# Fitting a minibinder to ribosomal protein L21

The surface covered by this binder is a patch of strands and adjoining loops on 50S ribosomal protein L21 from the Microgenomates group. It offers aliphatic and aromatic side chains, mixed with polar and charged groups.

Target sequence: MKYAAVIIKSKQYLISEGDEILVQGEGFDPKATDVIFASNDGKVIIGTPKLDNVSVKFSVVDEKFKGDKVTVIKYKAKSRYRKKLGIRPVFTKLKVDNISLK

Starting minibinder, 94 residues: DKVDEIESMAKLFKKELKKGVSKQRLIALTLAAIIYLAEYAARKDGSSGEYFANKENLQAIFEVLQEMSEEELRDLGEALIPVMEKIVEKEKNQ

This is the structural model for those sequences.
């Protein structure tokens, strides 16, 4: 089984070919994707800090995917707590088309 | 061979722990170590195409690692390194 760990917008995702992932925010820049390790049938290659010889190809399924409404409860340091907020976050839905080890 | 890969992983992990690397790096090192150990255990069993490196299981582990503190991740790494080293020692001594 082939999979990789990637960083997109400061979040880490464990992906394999055919997966769909949600990246926070609208839009996607493929050049802003770092591959930090890859595995092929239990053979792991780990970056120092990233791999330049592993590429991941994405396709955009939905540039503006709205998630379910999320109730945010903020825990405050020192009584700055206000109240619950109803927020509907926006994501970009990506499909992992290919993970290529060169 | 797999034993050589585990030995190299243990040496890398020890070196990186001394350097005070980032949380993201610790997570990657820990996950890689778990994959190597799981693959080794599966080969010793002689039966596994369904070892611990199953994507769903790895995803669950990955999510747990992301919730851990940097100190907790360092403690885990320090626990995993002797496990890898014992495997190497055992295999070299037959």
């Amino acid at each position: 089984m082939k999979y990789a760990a990637v960083i997109i917008k400061s979040k880490q995702y464990l992906i394999s070919e055919g997966d769909e992932i949600l990246v926070q925010g609208e839009g996607f820049d493929p050049k802003a994707t770092d591959v930090i390790f890859a595995s092929n049938d239990g053979k792991v290659i780990i970056g120092t800090p990233k791999l330049d010889n592993v590429s991941v190809k994405f396709s955009v399924v939905d540039e503006k995917f709205k998630g379910d409404k999320v109730t945010v409860i903020k825990y405050k340091a020192k009584s700055r707590y206000r109240k619950k907020l109803g927020i509907r976050p926006v994501f970009t839905k990506l499909k992992v088309d290919n993970i290529s080890l060169k | 061979d797999k034993v050589d890969e585990i030995e190299s992983m243990a040496k890398l992990f020890k070196k990186e722990l001394k350097k005070g690397v980032s949380k993201q790096r610790l997570i990657a090192l820990t996950l890689a170590a778990i994959i190597y150990l799981a693959e080794y255990a599966a080969r010793k069993d002689g039966s596994s195409g369904e070892y611990f490196a199953n994507k769903e299981n790895l995803q669950a582990i990955f999510e747990v690692l992301q919730e851990m503190s940097e100190e907790e991740l360092r403690d885990l790494g320090e626990a995993l390194i002797p496990v890898m080293e014992k495997i190497v020692e055992k295999e070299k001594n037959q």

Every structure and every shift in binding described here comes from computation, with nothing measured at the bench. Each candidate is made by editing the binder that currently stands as the running best, and is compared with it.

## 1. Y36F and E39L

The starting design has no reliable placement on the target, so the contacts of its helix 2 residues Y36 and E39 are unknown. What do Y36F and E39L do together?

Prediction: The pair is predicted to be harmless but brings no gain, and the starting design remains the running best. The placement is still uncertain, leaving no contacts to interpret.

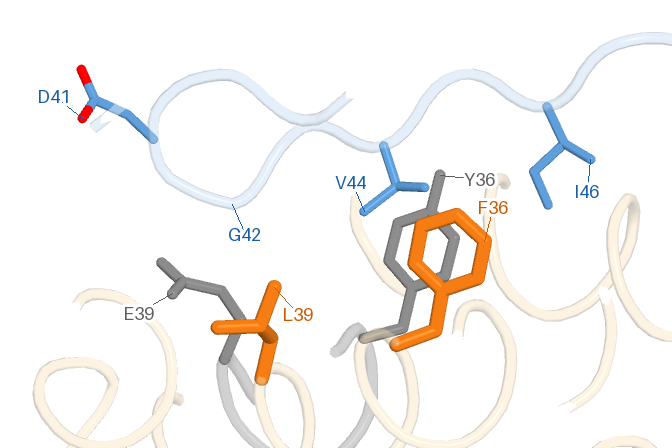
Y36F and E39L are shown with the old side chains in gray, the new ones in orange, and target D41, G42, V44 and I46 in blue. Only one of the repeated predictions is pictured each time, with dashes for its possible hydrogen bonds; the text follows the consensus of the predictions, so the two can differ.

## 2. Y36L

Binder Y36 still has no known partner. What happens when Y36L alone replaces its ring with a branched aliphatic group?

Prediction: The modelled interface improves, and this candidate becomes the running best. The binder now takes a definite position, with L36 against target V44. A compact hydrophobic side chain probably fits beside that valine better than an aromatic ring does.

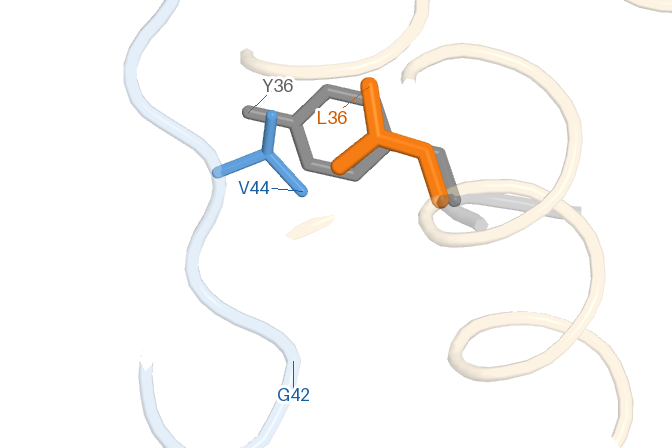
Y36L is shown with target G42 and V44.

## 3. Q24R

Binder Q24, in helix 2, hydrogen-bonds to the backbone of target S10, while its own backbone bonds to target Q12. How does Q24R fare?

Prediction: The edit is predicted to destabilize the complex and is dropped. The binder can no longer be placed reliably. Arginine can donate hydrogen bonds, but its length and charge may not suit the spot that glutamine occupies.

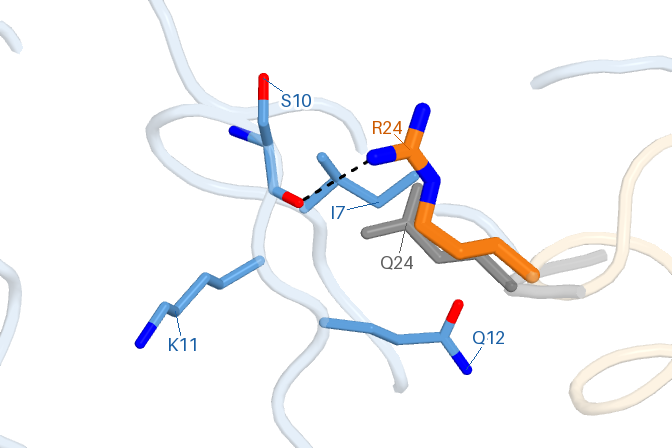
Q24R appears with target I7, S10, K11 and Q12.

## 4. K2I and Q24E

Binder K2, in helix 1, hydrogen-bonds to the backbone of target G42, as binder Q24 does to that of target S10. What follows from K2I with Q24E?

Prediction: The modelled interface deteriorates, and neither edit is kept. The docking becomes uncertain. An isoleucine side chain cannot form hydrogen bonds, and glutamate lacks glutamine's amide donor, so either edit could be responsible.

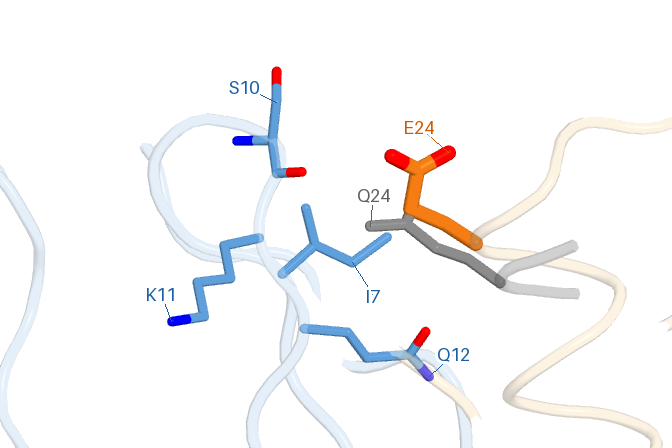
Q24E is drawn with target I7, S10, K11 and Q12.

## 5. K55V

In helix 3, binder K55 forms a salt bridge with target D19, and meets target Y3 through both packing and a backbone hydrogen bond. What is the effect of K55V?

Prediction: Valine is predicted to be harmful, so lysine stays. No dependable binding arrangement emerges. A short, neutral side chain cannot make the salt bridge, and valine's branching may also disfavor the helix.

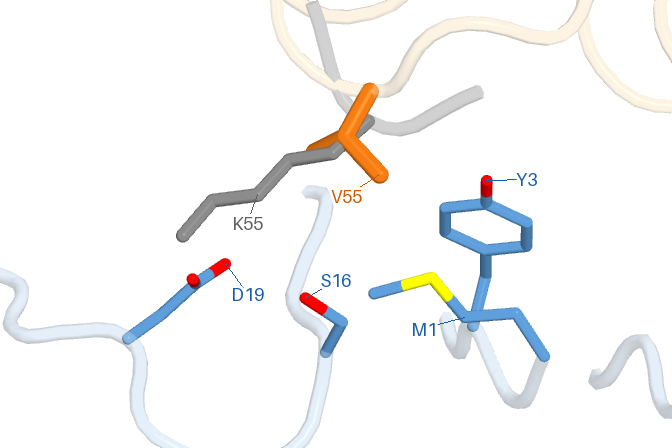
K55V is shown with target M1, Y3, S16 and D19.

## 6. Q24I

Q24I puts a hydrocarbon side chain in place of the binder amide that bonds to the backbone of target S10. How does the complex respond?

Prediction: This edit is predicted to destabilize it and is set aside. The binder's position is unresolved. Since arginine and isoleucine each do worse than glutamine, the site probably prefers a neutral hydrogen-bonding group of about glutamine's reach.

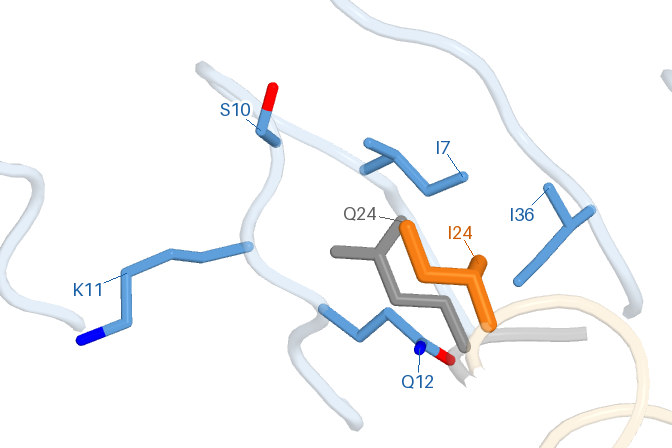
Q24I appears with target I7, S10, K11, Q12 and I36.

## 7. I35R and L58V

Binder I35, in helix 2, rests against target G42 and V44, and binder L58, in helix 3, against target Y3. What comes of I35R with L58V?

Prediction: The modelled interface deteriorates sharply, and both edits are discarded. With no trustworthy placement, the cause is open: arginine may bring charge into a hydrophobic contact, valine may fill too little space, or both.

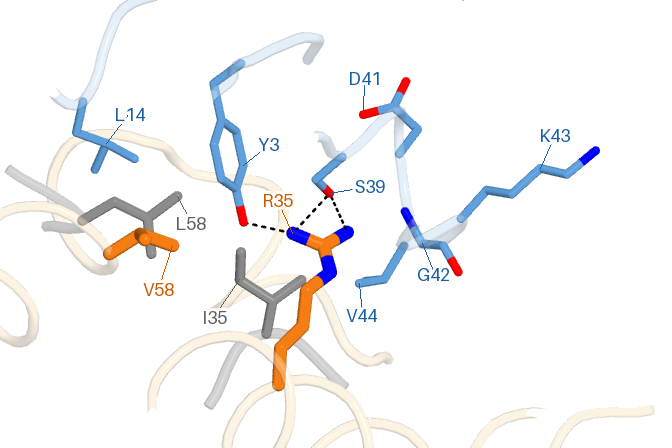
I35R and L58V are drawn with target residues including Y3, L14, G42 and V44.

## 8. A28V and F62I

On helix 2, binder A28 meets target I36 and F37. On helix 3, binder F62 lies across target Q12, Y13 and L14. How do A28V and F62I fare together?

Prediction: They are predicted to be very harmful and are not retained. The binder has no clear docking position. Valine may crowd a tight spot, while isoleucine may cover less of the strand than the ring does, but their effects cannot be separated.

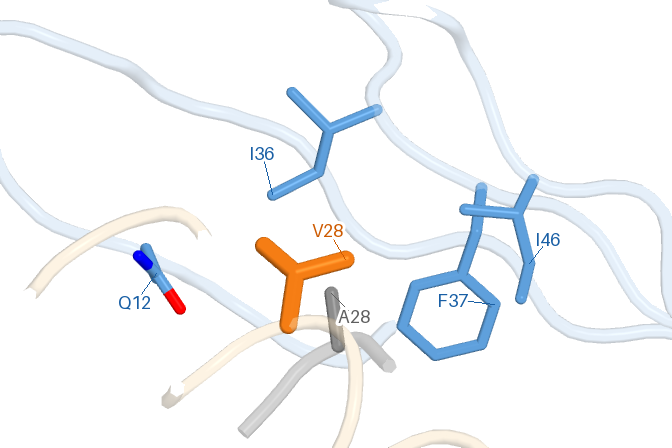
A28V is shown with target Q12, I36, F37 and I46.

## 9. A53G and Q59K

Binder A53, in a loop, makes a backbone hydrogen bond to target Y3, and binder Q59, in helix 3, only grazes target L14. What do A53G and Q59K change?

Prediction: The pair is predicted to stabilize the complex greatly, and both edits enter the running best. K59 lies against target L14 and forms a salt bridge with target D19. G53 just brushes target M1, and binder F52 now supplies a backbone bond to target Y3. Binder Q24 and A32 gain packing against target Q12 and F37, respectively. The new charge pair and a more pliable loop may both contribute, as neither edit is tried alone.

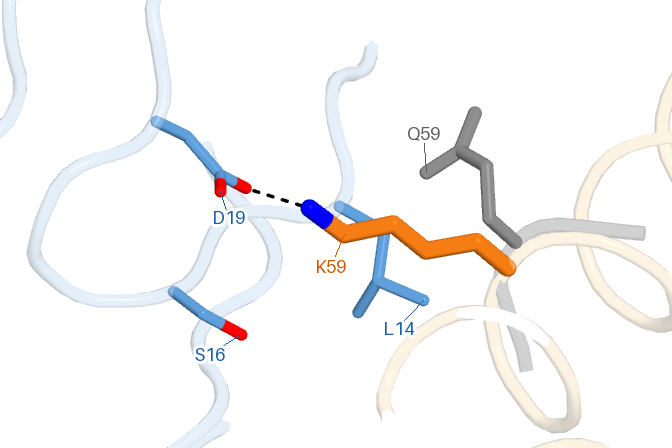
Q59K appears with target L14, S16 and D19.

## 10. L31E and K55E

Binder L31, in helix 2, contacts target L14, while binder K55 leans on target Y3 and pairs with target D19. What happens with L31E and K55E?

Prediction: The modelled interface deteriorates severely, and the running best is unchanged. The candidate cannot be placed with confidence. One glutamate probably faces hydrophobic surface and the other an aspartate that would repel it, so either could account for the loss.

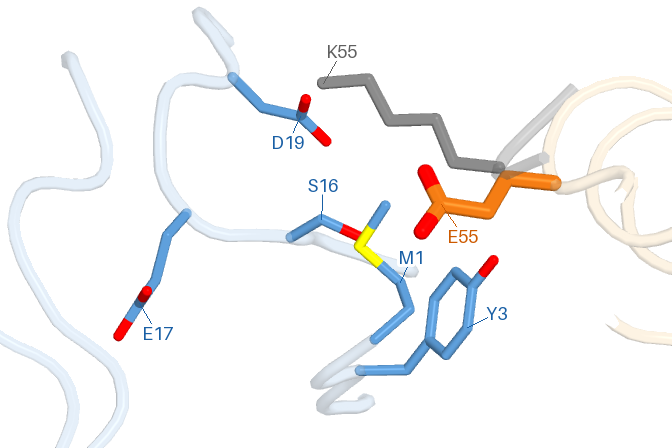
K55E is overlaid on the earlier design's pose, with target M1, Y3, S16, E17 and D19.

## 11. L58V

Binder L58 now touches both Y3 and L14 of the target. What does L58V do by itself?

Prediction: This small edit is predicted to be very harmful, so leucine remains. V58 still reaches target Y3 but no longer target L14. Binder L12 gains a contact with target T48, while binder Q24 and I35 lose theirs with target I7 and G42, respectively. Leucine's extra length probably lets it span the two target side chains.

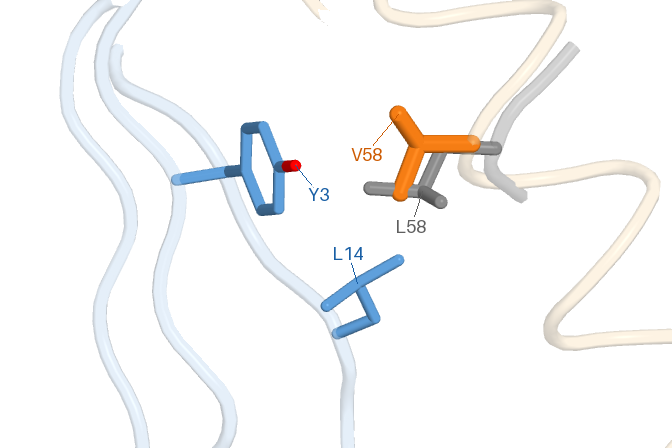
L58V is drawn with target Y3 and L14.

## 12. A28Q and Q66H

Binder A28 now makes only light contact with target Q12, I36, F37 and I46. Binder Q66, in helix 3, hydrogen-bonds to the backbone of target Q12. How does a candidate with A28Q and Q66H perform?

Prediction: The edits are predicted to destabilize the complex greatly and are dropped. No reliable placement remains. Both candidates that enlarge A28 do badly, which suggests limited room, though each carries a second edit. Here histidine may also miss the backbone bond.

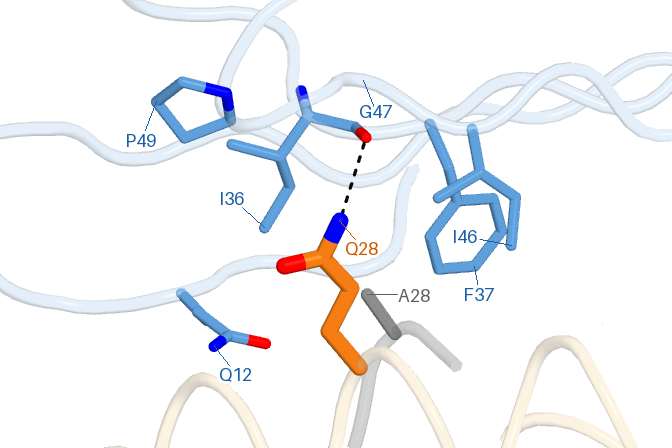
A28Q is shown with target Q12, I36, F37, I46, G47 and P49.

## 13. L36F and F52N

Binder L36 sits against target V44, and the binder's loop residue F52 meets target Y3 through packing and a backbone hydrogen bond. What results from L36F with F52N?

Prediction: The combination is predicted to be very harmful and is not carried forward. The binder's position becomes doubtful. A ring at position 36 may be too bulky, and asparagine may offer too little surface to target Y3.

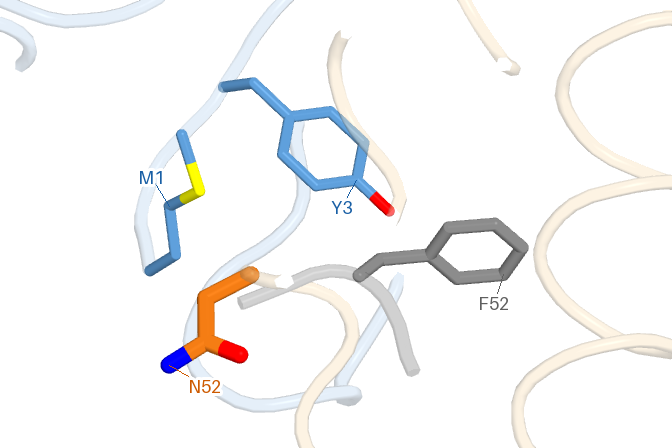
F52N appears with target M1 and Y3.

## 14. L36M

L36M exchanges the binder leucine that touches target V44 for a longer, unbranched hydrophobic residue. What difference does that make?

Prediction: The modelled interface deteriorates, so leucine is kept. M36 still meets target V44, but other contacts shift: target F37 gains binder A28 and loses binder A32, and binder Q24 stops packing against target Q12. Leucine's shape may seat helix 2 better, although the contact at position 36 does not itself explain the result.

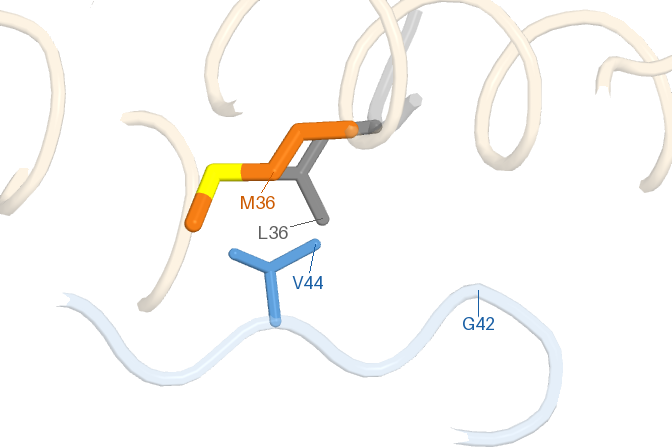
L36M is drawn with target G42 and V44.

## 15. A32V

Binder A32, in helix 2, rests on target F37. How does the larger side chain of A32V affect the complex?

Prediction: It is predicted to destabilize the complex greatly and is rejected. V32 touches target F37, V44 and I46, but binder I35 loses target F37 and G42 and picks up target Y3. The added bulk probably displaces the helix, so wider contact at one position need not mean a better fit overall.

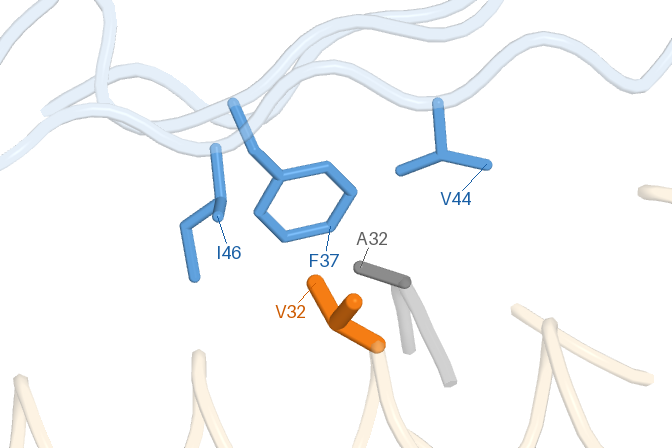
A32V is shown with target F37, V44 and I46.

## 16. M9R

Binder M9, in helix 1, lightly touches target V44 and I46. What is the consequence of M9R?

Prediction: Arginine is predicted to be very harmful, and methionine stays. The binder has no dependable placement. Even a glancing contact may be a poor home for charge when the surroundings are hydrophobic.

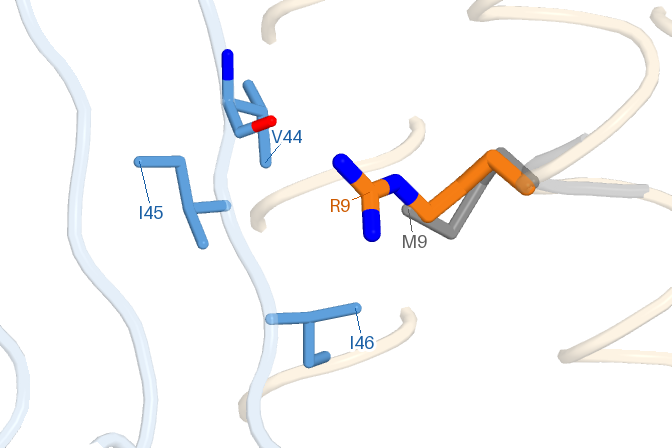
M9R is overlaid on the earlier design's pose, with target V44, I45 and I46.

## 17. L29F and F62L

Binder L29, in helix 2, contacts target I46, and binder F62 covers target Q12, Y13 and L14. What happens when L29F and F62L trade their residue types?

Prediction: The modelled interface deteriorates, and neither edit survives. Both new side chains keep the same partners, so their own contacts offer no explanation. Shifts elsewhere, including the loss of packing between binder A32 and target F37, suggest a less favorable seating.

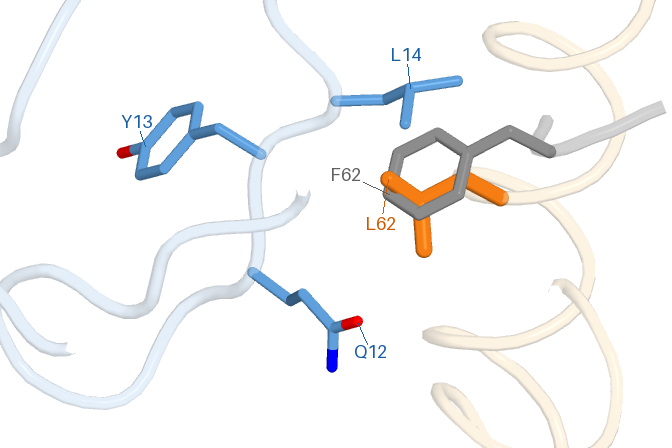
F62L appears with target Q12, Y13 and L14.

## 18. A32G

A32G removes the binder methyl group that lies against target F37. How does this candidate fare?

Prediction: The modelled interface improves greatly, making this the running best. G32 only skims target F37 and V44. Target I46 now packs with binder M9 and L12 from helix 1, in place of binder R25 and L29 from helix 2. Together with the result for valine, this suggests that less bulk at position 32 lets the helices settle better against the target, outweighing glycine's usual cost in a helix.

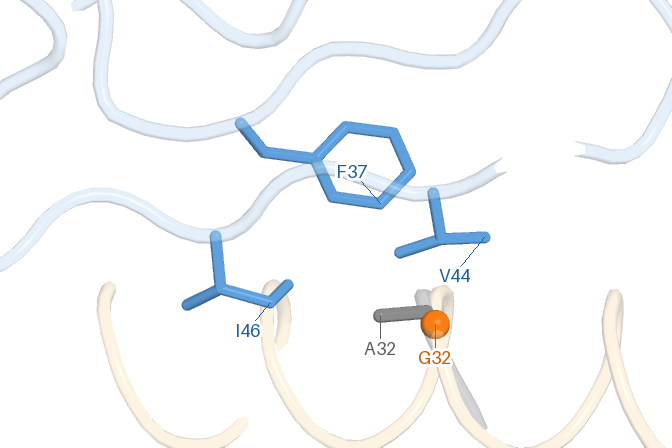
A32G is drawn with target F37, V44 and I46.

## 19. A42K

Binder A42, in helix 2, has no consistent contact with the target. What does A42K do?

Prediction: The edit is predicted to be harmful, and the running best stands. K42 finds no lasting partner either. Binder F52 loses its backbone bond to target Y3, while binder K55 gains target M1 and binder E50 moves away from the like charge of target D41. The effect may be indirect, and these mixed changes do not clearly explain it.

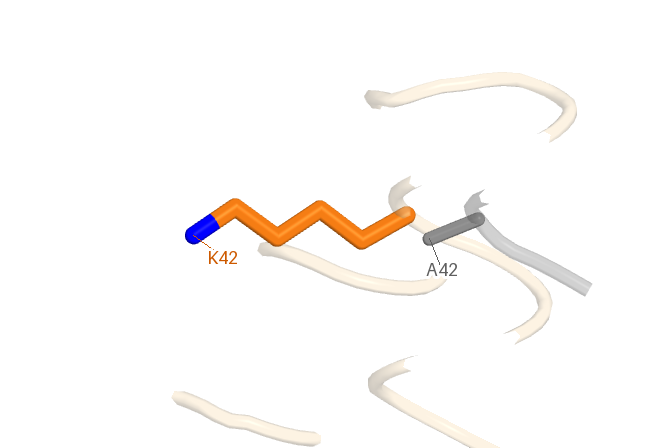
A42K is shown with no target residue near enough to draw.

## The final design

Candidate 18 is the overall best, carrying A32G, Y36L, A53G and Q59K. Its modelled interface is greatly improved over the start and is predicted with confidence.

Final sequence: DKVDEIESMAKLFKKELKKGVSKQRLIALTLGAIILLAEYAARKDGSSGEYFGNKENLKAIFEVLQEMSEEELRDLGEALIPVMEKIVEKEKNQ

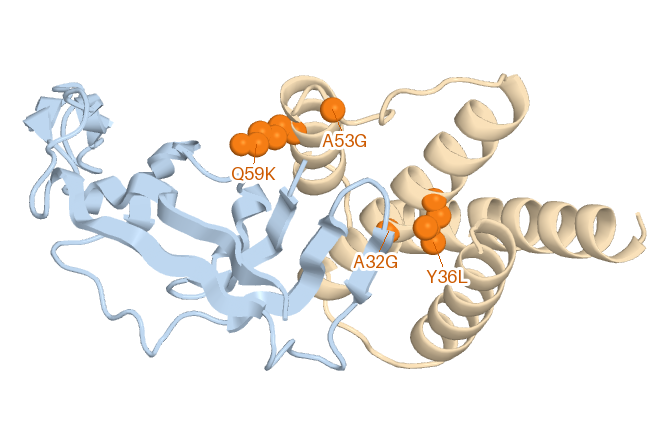
The whole final complex is shown with the target in pale blue, the binder in pale orange, and the side chains that differ from the start as orange spheres.

## What this target wants from a binder

The predictions favor closely fitted hydrophobic side chains over target F37, V44 and I46, supplied by binder M9, L12, L31, I35 and L36. Among the residues tried, leucine does best at position 36 and glycine at position 32. On the patch around target Y3 and L14, binder position 58 favors leucine's reach, with F62 covering the adjoining stretch of strand.

Polar contacts frame this packing. Binder K55 and K59 both pair with target D19, while binder K2, Q24, R25, E50 and Q66 hydrogen-bond to the target backbone, with glutamine preferred at position 24. The loop containing binder G53 bonds to target Y3 through the backbone of binder F52.

Single edits argue against charge at binder position 9, bulk at 32, methionine at 36, lysine at 42, and valine at 55 or 58. The predictions also disfavor charge at 31 or 35, larger residues at 28 and loss of the ring at 62, though that evidence comes only from paired edits.